The surface covered by this antibody Fv took in a helix, neighbouring strands and nearby loops, with a mix of hydrophobic and charged side chains. It belonged to the KEOPS complex Pcc1-like subunit from Halobacteria.

Target: MNRQTATVVATLTVRVPLGASGSLVDGAARVVDRTGAVARLEELTVRTVAPGLNDTTVDCRVRFEPADDASDERVRARLEDGVGVLAVEAVDSVEGDPPVVDTDPVRTG

Starting antibody: VH: QVQLVQSGAEVKKPGASVKVSCKAFGYTFTDDYIHWVRQAPGQGLEWVGWINPDRGRIRYAQKFQGRVTMTRDTSISTAYMELSRLRSDDTAVYYCARAKRYLRRTLHSWGQGTMVTVSS VL: DIQMTQSPSSVSASVGDRVTIACQASQYIGLQLNWYQQRPGKAPQLLIYAMILLRSGVPSRFSGSGSGTDFTLTINSLQPEDFATYYCQQADYDPLTFGGGTKLEIK

Predicted starting complex, target first:
């Protein structure tokens, strides 16, 4: 049952309301976490930031554990349906590291 | 709200070991990474390594591999760094710092530092 | 390992001056650059992350710019409390590496 060692890397643009709690990156992470595609967000890298009147647009690359083993096309569709997701530019499933790292942790990314 | 409180100053002789503690407050300890960074007197910042308290995964800077051990006790939200076979050039202030899981290389919150002095 | 070269090593300036501090990475790191402020006898504190994002509570006179390999921290109206050492740090790759620091002295 622990066959979900796969990791998804996606590039997307999200909207973070100015009133959102925490930092801008915390807000972006919550937008991504709330989609139906994501079981666990592992990494978020900010690529660009565009402030607006009532919100800030964040273009980011994310690495996450997917909610299921759906195809990249289905993952994209679920991300695109997420509240606050403005665009999805790329979705790639990659092989994840084993669940247990024996000696030295490996940088992901 | 986030606070990291470190153990007190240590004076050690060469060849000894030191174990510095870092107790975390104001967040879920197992969610985020703890880094250790040191600063010799009058010098810059040098990364020692990180621990992910969730499963105890670690990464050490190559310079410290074989001499440093990072551990944690999740029941008391405390991370530890032990440095063995101390030398005089290990004299430094040792900081713990918290990084958010998804921004693991950004040191958002720092402890107050622990001075470790190694002298004969 | 990514080397971070920081310049100048020290600078003296007057209250109200505009000060810039440069940082260069040995390879492309995108926006993955942080700045820390360390006041004498204190722990470093995060000032700017992702090159341009101010930590909550940091005054707007601080700003970051650049991209790729060349980065700048700017203080637009120097205040007495800005006397400190400033460090850049790349956030793209382990091991974390820091610039050598820039000591800002207020005349």

All structures and outcomes here were predicted by computer, and none was measured. Each candidate was built from and compared with the best design so far, called the template. Numbering runs sequentially along each chain and follows no antibody scheme.

## Heavy-chain 101 and light-chain 93

The first candidate combined R to A at heavy-chain position 101 with Y to P at light-chain position 93, and it underperformed in silico. Heavy-chain R101, in CDR-H3, had rested against target R40 despite their shared charge and hydrogen-bonded to the backbone of target L41. Light-chain Y93, in CDR-L3, had no consistent contact. The candidate could not be placed reliably, and neither substitution could be blamed alone.

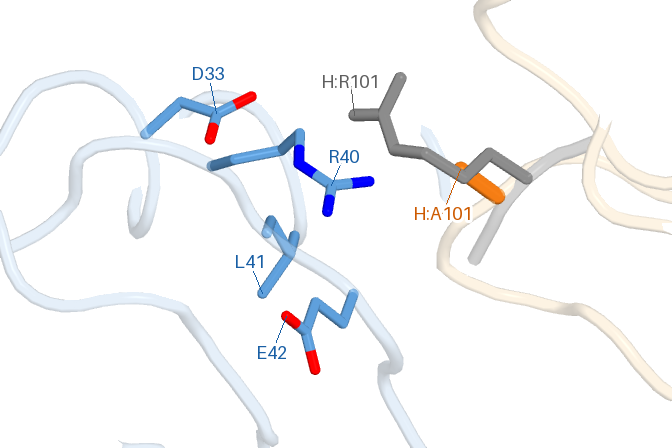
R to A at heavy-chain position 101, with the old side chain gray, the new one orange and target D33, R40, L41 and E42 blue. Only one of the repeated predictions is pictured each time, with dashes for its possible hydrogen bonds; the text goes by what most predictions agree on, which may be fewer bonds.

## Heavy-chain 52 and light-chain 93

N to D at heavy-chain position 52, together with Y to S at light-chain position 93, was predicted to strengthen binding. In CDR-H2, D52 formed a salt bridge with target R40, where the asparagine had lacked a steady partner. The pose shifted, and target R40 also gained a salt bridge with heavy-chain D54 and packing from heavy-chain R55. Light-chain position 93 remained unengaged.

Surrounding an arginine with acidic groups was a plausible source of the gain, although the substitutions were not tested separately. Both entered the template.

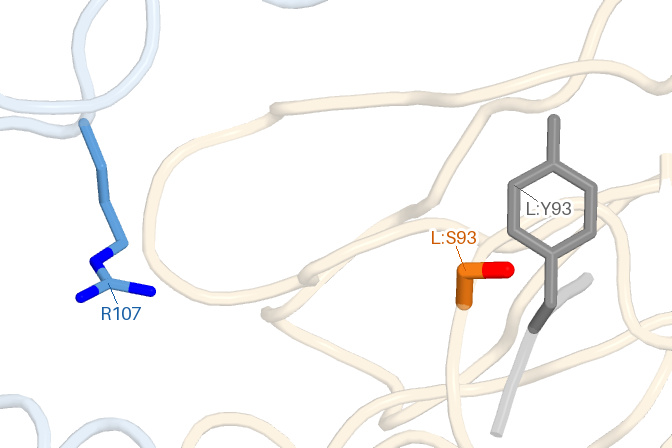
Y to S at light-chain position 93, shown with target R107.

## Heavy-chain 33 and 101

Two heavy-chain substitutions, Y to H at position 33 and R to L at position 101, were predicted to destabilize the complex. Y33, in CDR-H1, had only grazed target E42, and histidine made no lasting contact. In a shifted pose, leucine kept the arginine's packing against target E42 but lost the contact with R40 and the hydrogen bond to L41, which a hydrocarbon side chain cannot make. Either substitution could have contributed.

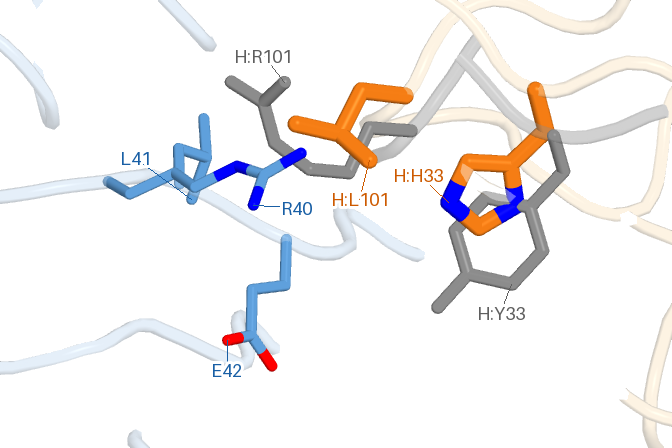
Y to H at heavy-chain position 33 and R to L at position 101, with target R40, L41 and E42.

## Light-chain 32

With Q to W at light-chain position 32, the candidate underperformed the template by a wide margin in silico. This CDR-L1 glutamine had lain against target T45 and hydrogen-bonded to the backbone of V46. No dependable pose emerged with tryptophan, whose bulky ring probably could not reproduce that polar fit along the strand.

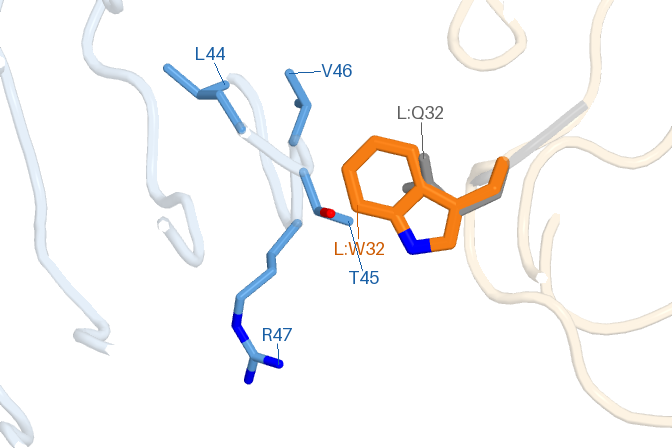
Q to W at light-chain position 32, laid onto the template's pose beside target L44, T45, V46 and R47.

## Heavy-chain 56

G to L at heavy-chain position 56 left predicted binding about the same. The CDR-H2 glycine had brushed target V101 and D102, and leucine found no regular partner. The added bulk apparently had little to act on, so the template kept glycine.

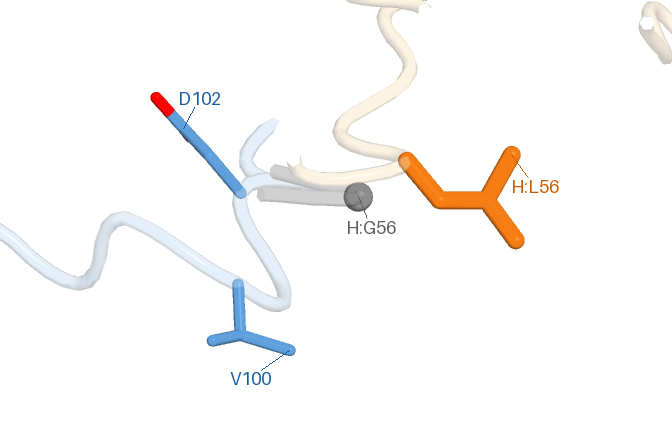
G to L at heavy-chain position 56, with target V100 and D102.

## Heavy-chain 101

R to D at heavy-chain position 101 was predicted to weaken binding greatly. An acid might seem a natural match for nearby target R40, yet the candidate had no convincing pose. Aspartate is much shorter than arginine and its side chain cannot donate a hydrogen bond. Packing against target R40 and E42 and reaching the L41 backbone probably mattered more than relieving charge repulsion.

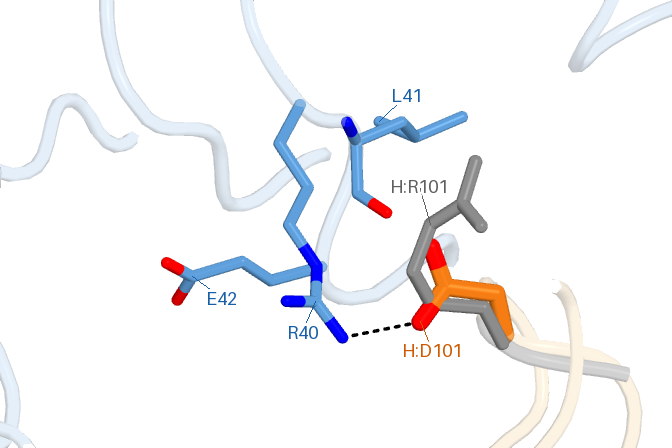
R to D at heavy-chain position 101, with target R40, L41 and E42.

## Heavy-chain 105

The candidate carrying R to V at heavy-chain position 105 underperformed in silico. This CDR-H3 arginine had formed a salt bridge with target E43, while the short, neutral valine made no steady contact. The pose moved and heavy-chain R104 paired with E43 instead, apparently without making up the loss.

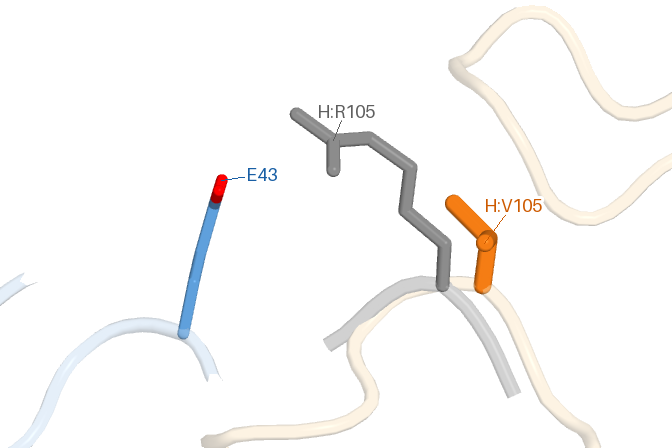
R to V at heavy-chain position 105, with target E43.

## Heavy-chain 58

Predicted stability was essentially unchanged by I to F at heavy-chain position 58. The CDR-H2 isoleucine had skimmed target V100, whereas phenylalanine settled against target T103. That new loop contact brought no clear benefit, and the substitution was not kept.

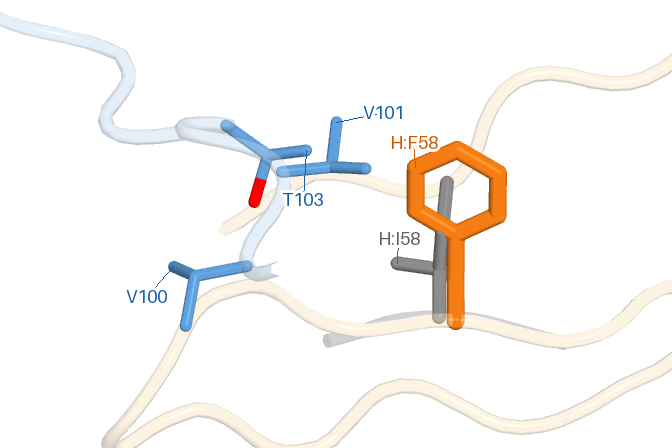
I to F at heavy-chain position 58, with target V100, V101 and T103.

## Heavy-chain 32

D to H at heavy-chain position 32 outperformed the template in silico and was carried forward. Neither residue at this CDR-H1 position touched the target consistently, though the pose shifted. Removing a negative charge may have suited this acidic target, but the contacts did not explain the gain.

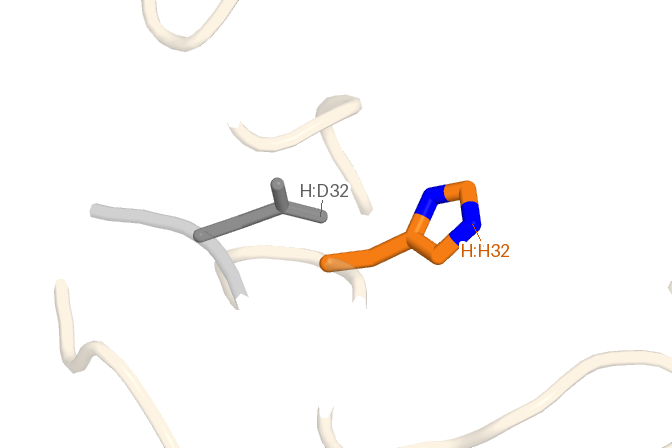
D to H at heavy-chain position 32, with no target residue near enough to draw.

## Heavy-chain 55

R to Y at heavy-chain position 55 was predicted to destabilize the complex severely. The CDR-H2 arginine had leaned on target R40 while forming a salt bridge with target E65. In an altered pose, tyrosine still packed against R40 and even hydrogen-bonded to it, but the bridge was gone. The pairing with E65 seemed worth the cost of having two positive charges close together.

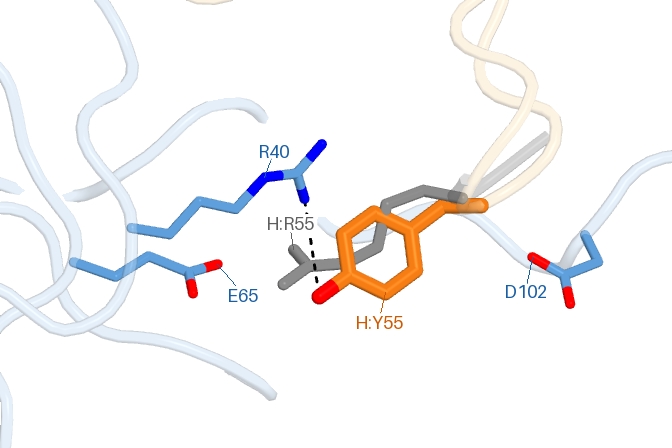
R to Y at heavy-chain position 55, with the old binder laid onto the new pose beside target R40, E65 and D102.

## Heavy-chain 102

After Y to K at heavy-chain position 102, predicted binding was far weaker. This CDR-H3 tyrosine had spanned the target's helix and strand, packing against V25, A29, L41 and E43, hydrogen-bonding to D26 and pairing backbone to backbone with L44. The lysine candidate could not be positioned with confidence. A flexible, charged chain was probably a poor replacement for a ring on this partly hydrophobic patch.

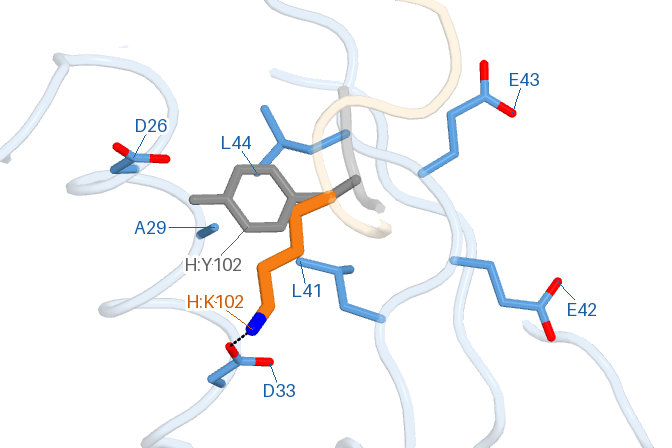
Y to K at heavy-chain position 102, with target residues including D26, A29, L41, E43 and L44.

## Light-chain 51

M to A at light-chain position 51 was predicted to stabilize the complex, and this candidate became the template. Neither side chain at this CDR-L2 position held a target contact. The pose shifted, and light-chain Y49 lost a hydrogen bond to target S23. A smaller residue may have let the loop settle differently, but the contacts offered no explanation.

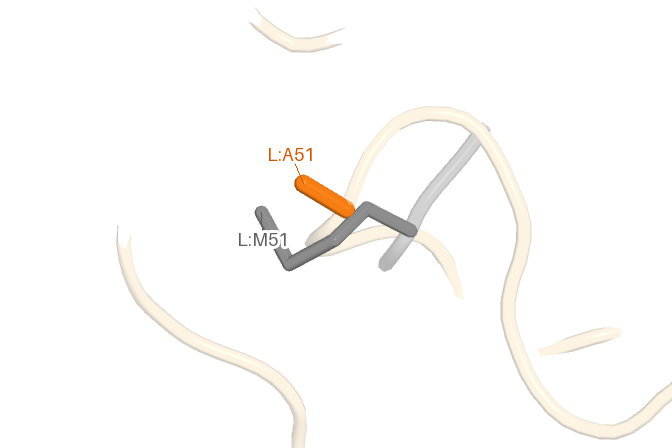
M to A at light-chain position 51, with no target residue close enough to show.

## Heavy-chain 102 again

Y to F at heavy-chain position 102 performed on a par with the template in silico. Phenylalanine gave up the contacts with target D26, but kept the packing against V25, A29, L41 and E43. It also retained the backbone bond to target L44 and packed against that residue. Set beside the lysine result, this suggested that the ring mattered more than its hydroxyl. The template retained tyrosine.

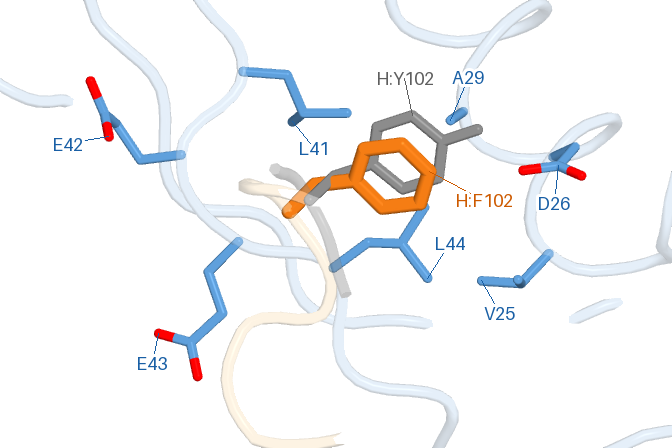
Y to F at heavy-chain position 102, with target residues including V25, D26, A29, L41 and L44.

## Heavy-chain 101 again

R to N at heavy-chain position 101 was predicted to weaken binding. Asparagine made only glancing contact with target R40 and E42 and lost the hydrogen bond to the L41 backbone. Although it can donate hydrogen bonds, it probably lacked the reach to do so here.

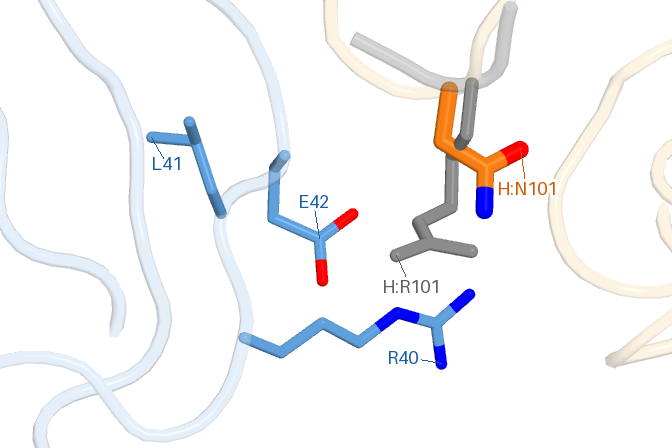
R to N at heavy-chain position 101, with target R40, L41 and E42.

## Light-chain 31

A candidate with L to H at light-chain position 31 underperformed heavily in silico. The CDR-L1 leucine had lightly touched target V46 and R47, and histidine gained a hydrogen bond to the R47 backbone. Elsewhere, however, heavy-chain R57 lost its salt bridge with target D97, and heavy-chain Y102 stopped packing against target D26. Those losses may have outweighed the local gain.

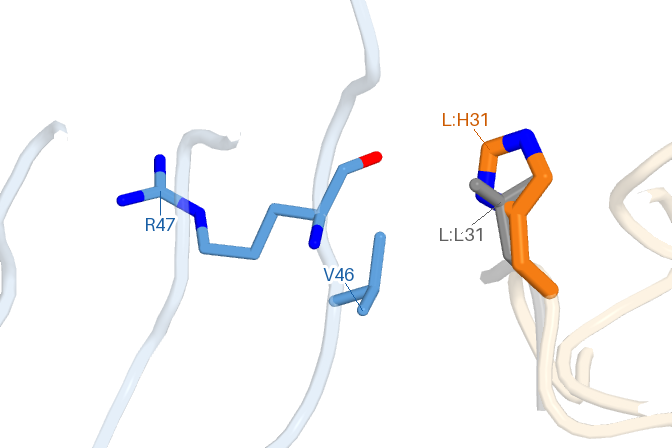
L to H at light-chain position 31, with target V46 and R47.

## Heavy-chain 55 and 101

Pairing R to K at position 55 with R to F at position 101, both in the heavy chain, was predicted to weaken binding sharply. Lysine preserved the salt bridge with target E65 and stayed near the like charge of R40, but no longer packed against it. Phenylalanine lay against target R40 without bonding to L41.

Light-chain Y49 regained its hydrogen bond to target S23, and heavy-chain R104 no longer sat close to target R63. Neither change rescued the candidate, and the cost could not be divided between the substitutions.

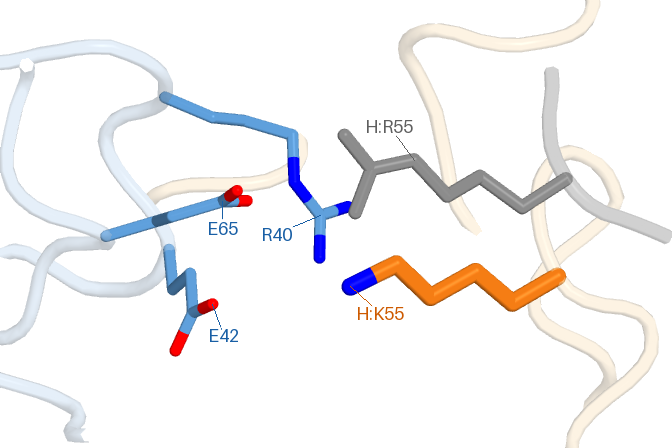
R to K at heavy-chain position 55, with target R40, E42 and E65.

## Heavy-chain 55 again

R to Y at heavy-chain position 55, now on the template containing light-chain A51, underperformed in silico. Tyrosine again packed against target R40 and forfeited the salt bridge with E65, while heavy-chain Y102 lost its packing against target D26. The penalty was smaller than before, but it also pointed to the value of the bridge.

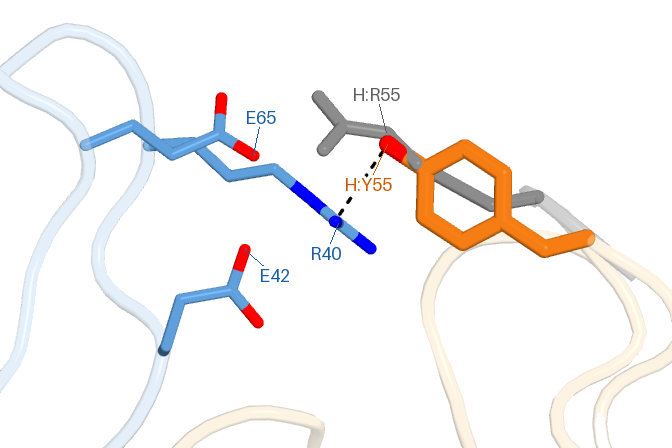
R to Y at heavy-chain position 55, with target R40, E42 and E65.

## The resulting design

The best design overall was the candidate that introduced light-chain A51, and it far outperformed the starting antibody in silico. Its heavy chain carried D to H at position 32 and N to D at position 52. Its light chain carried M to A at position 51 and Y to S at position 93.

Final antibody: VH: QVQLVQSGAEVKKPGASVKVSCKAFGYTFTDHYIHWVRQAPGQGLEWVGWIDPDRGRIRYAQKFQGRVTMTRDTSISTAYMELSRLRSDDTAVYYCARAKRYLRRTLHSWGQGTMVTVSS VL: DIQMTQSPSSVSASVGDRVTIACQASQYIGLQLNWYQQRPGKAPQLLIYAAILLRSGVPSRFSGSGSGTDFTLTINSLQPEDFATYYCQQADSDPLTFGGGTKLEIK

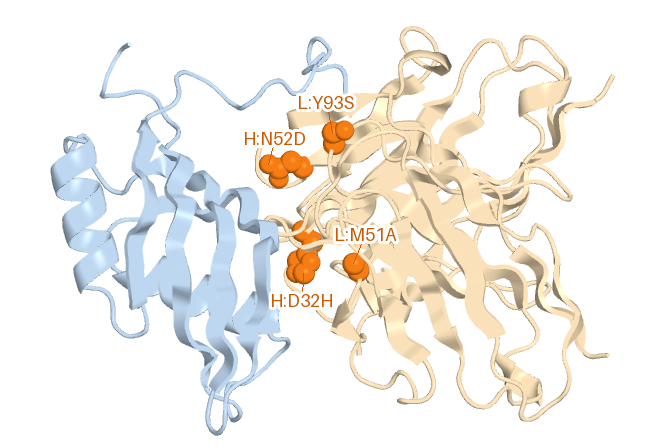
The final complex, with the target pale blue, the binder pale orange and side chains that differ from the start as orange spheres.

## What the target wanted from a binder

The final interface was modelled with confidence, and much of it ran through heavy-chain CDR-H3. There the predictions favored an aromatic ring at position 102, an arginine at 101 reaching the target's L41 backbone, and an arginine at 105 facing target E43. Heavy-chain K100 paired with target D26, while heavy-chain L103 and light-chain Y49 and L53 covered target V25 and L24, although these positions were never varied.

In heavy-chain CDR-H2, the favored arrangement placed acidic D52 and D54 beside target R40, with arginines at 55 and 57 bridging to target E65 and D97. In the light chain, the predictions preferred glutamine at 32 for its bond to the target backbone, and leucine over histidine at 31. Heavy-chain H32 and light-chain A51 were also favored, despite having no steady target contact.

The predictions argued against lysine at heavy-chain 102, tyrosine at heavy-chain 55 and a bulky ring at light-chain 32. They also disfavored every candidate that replaced heavy-chain R101, suggesting that an arginine near a like charge can be worth keeping when it packs well and reaches a polar partner.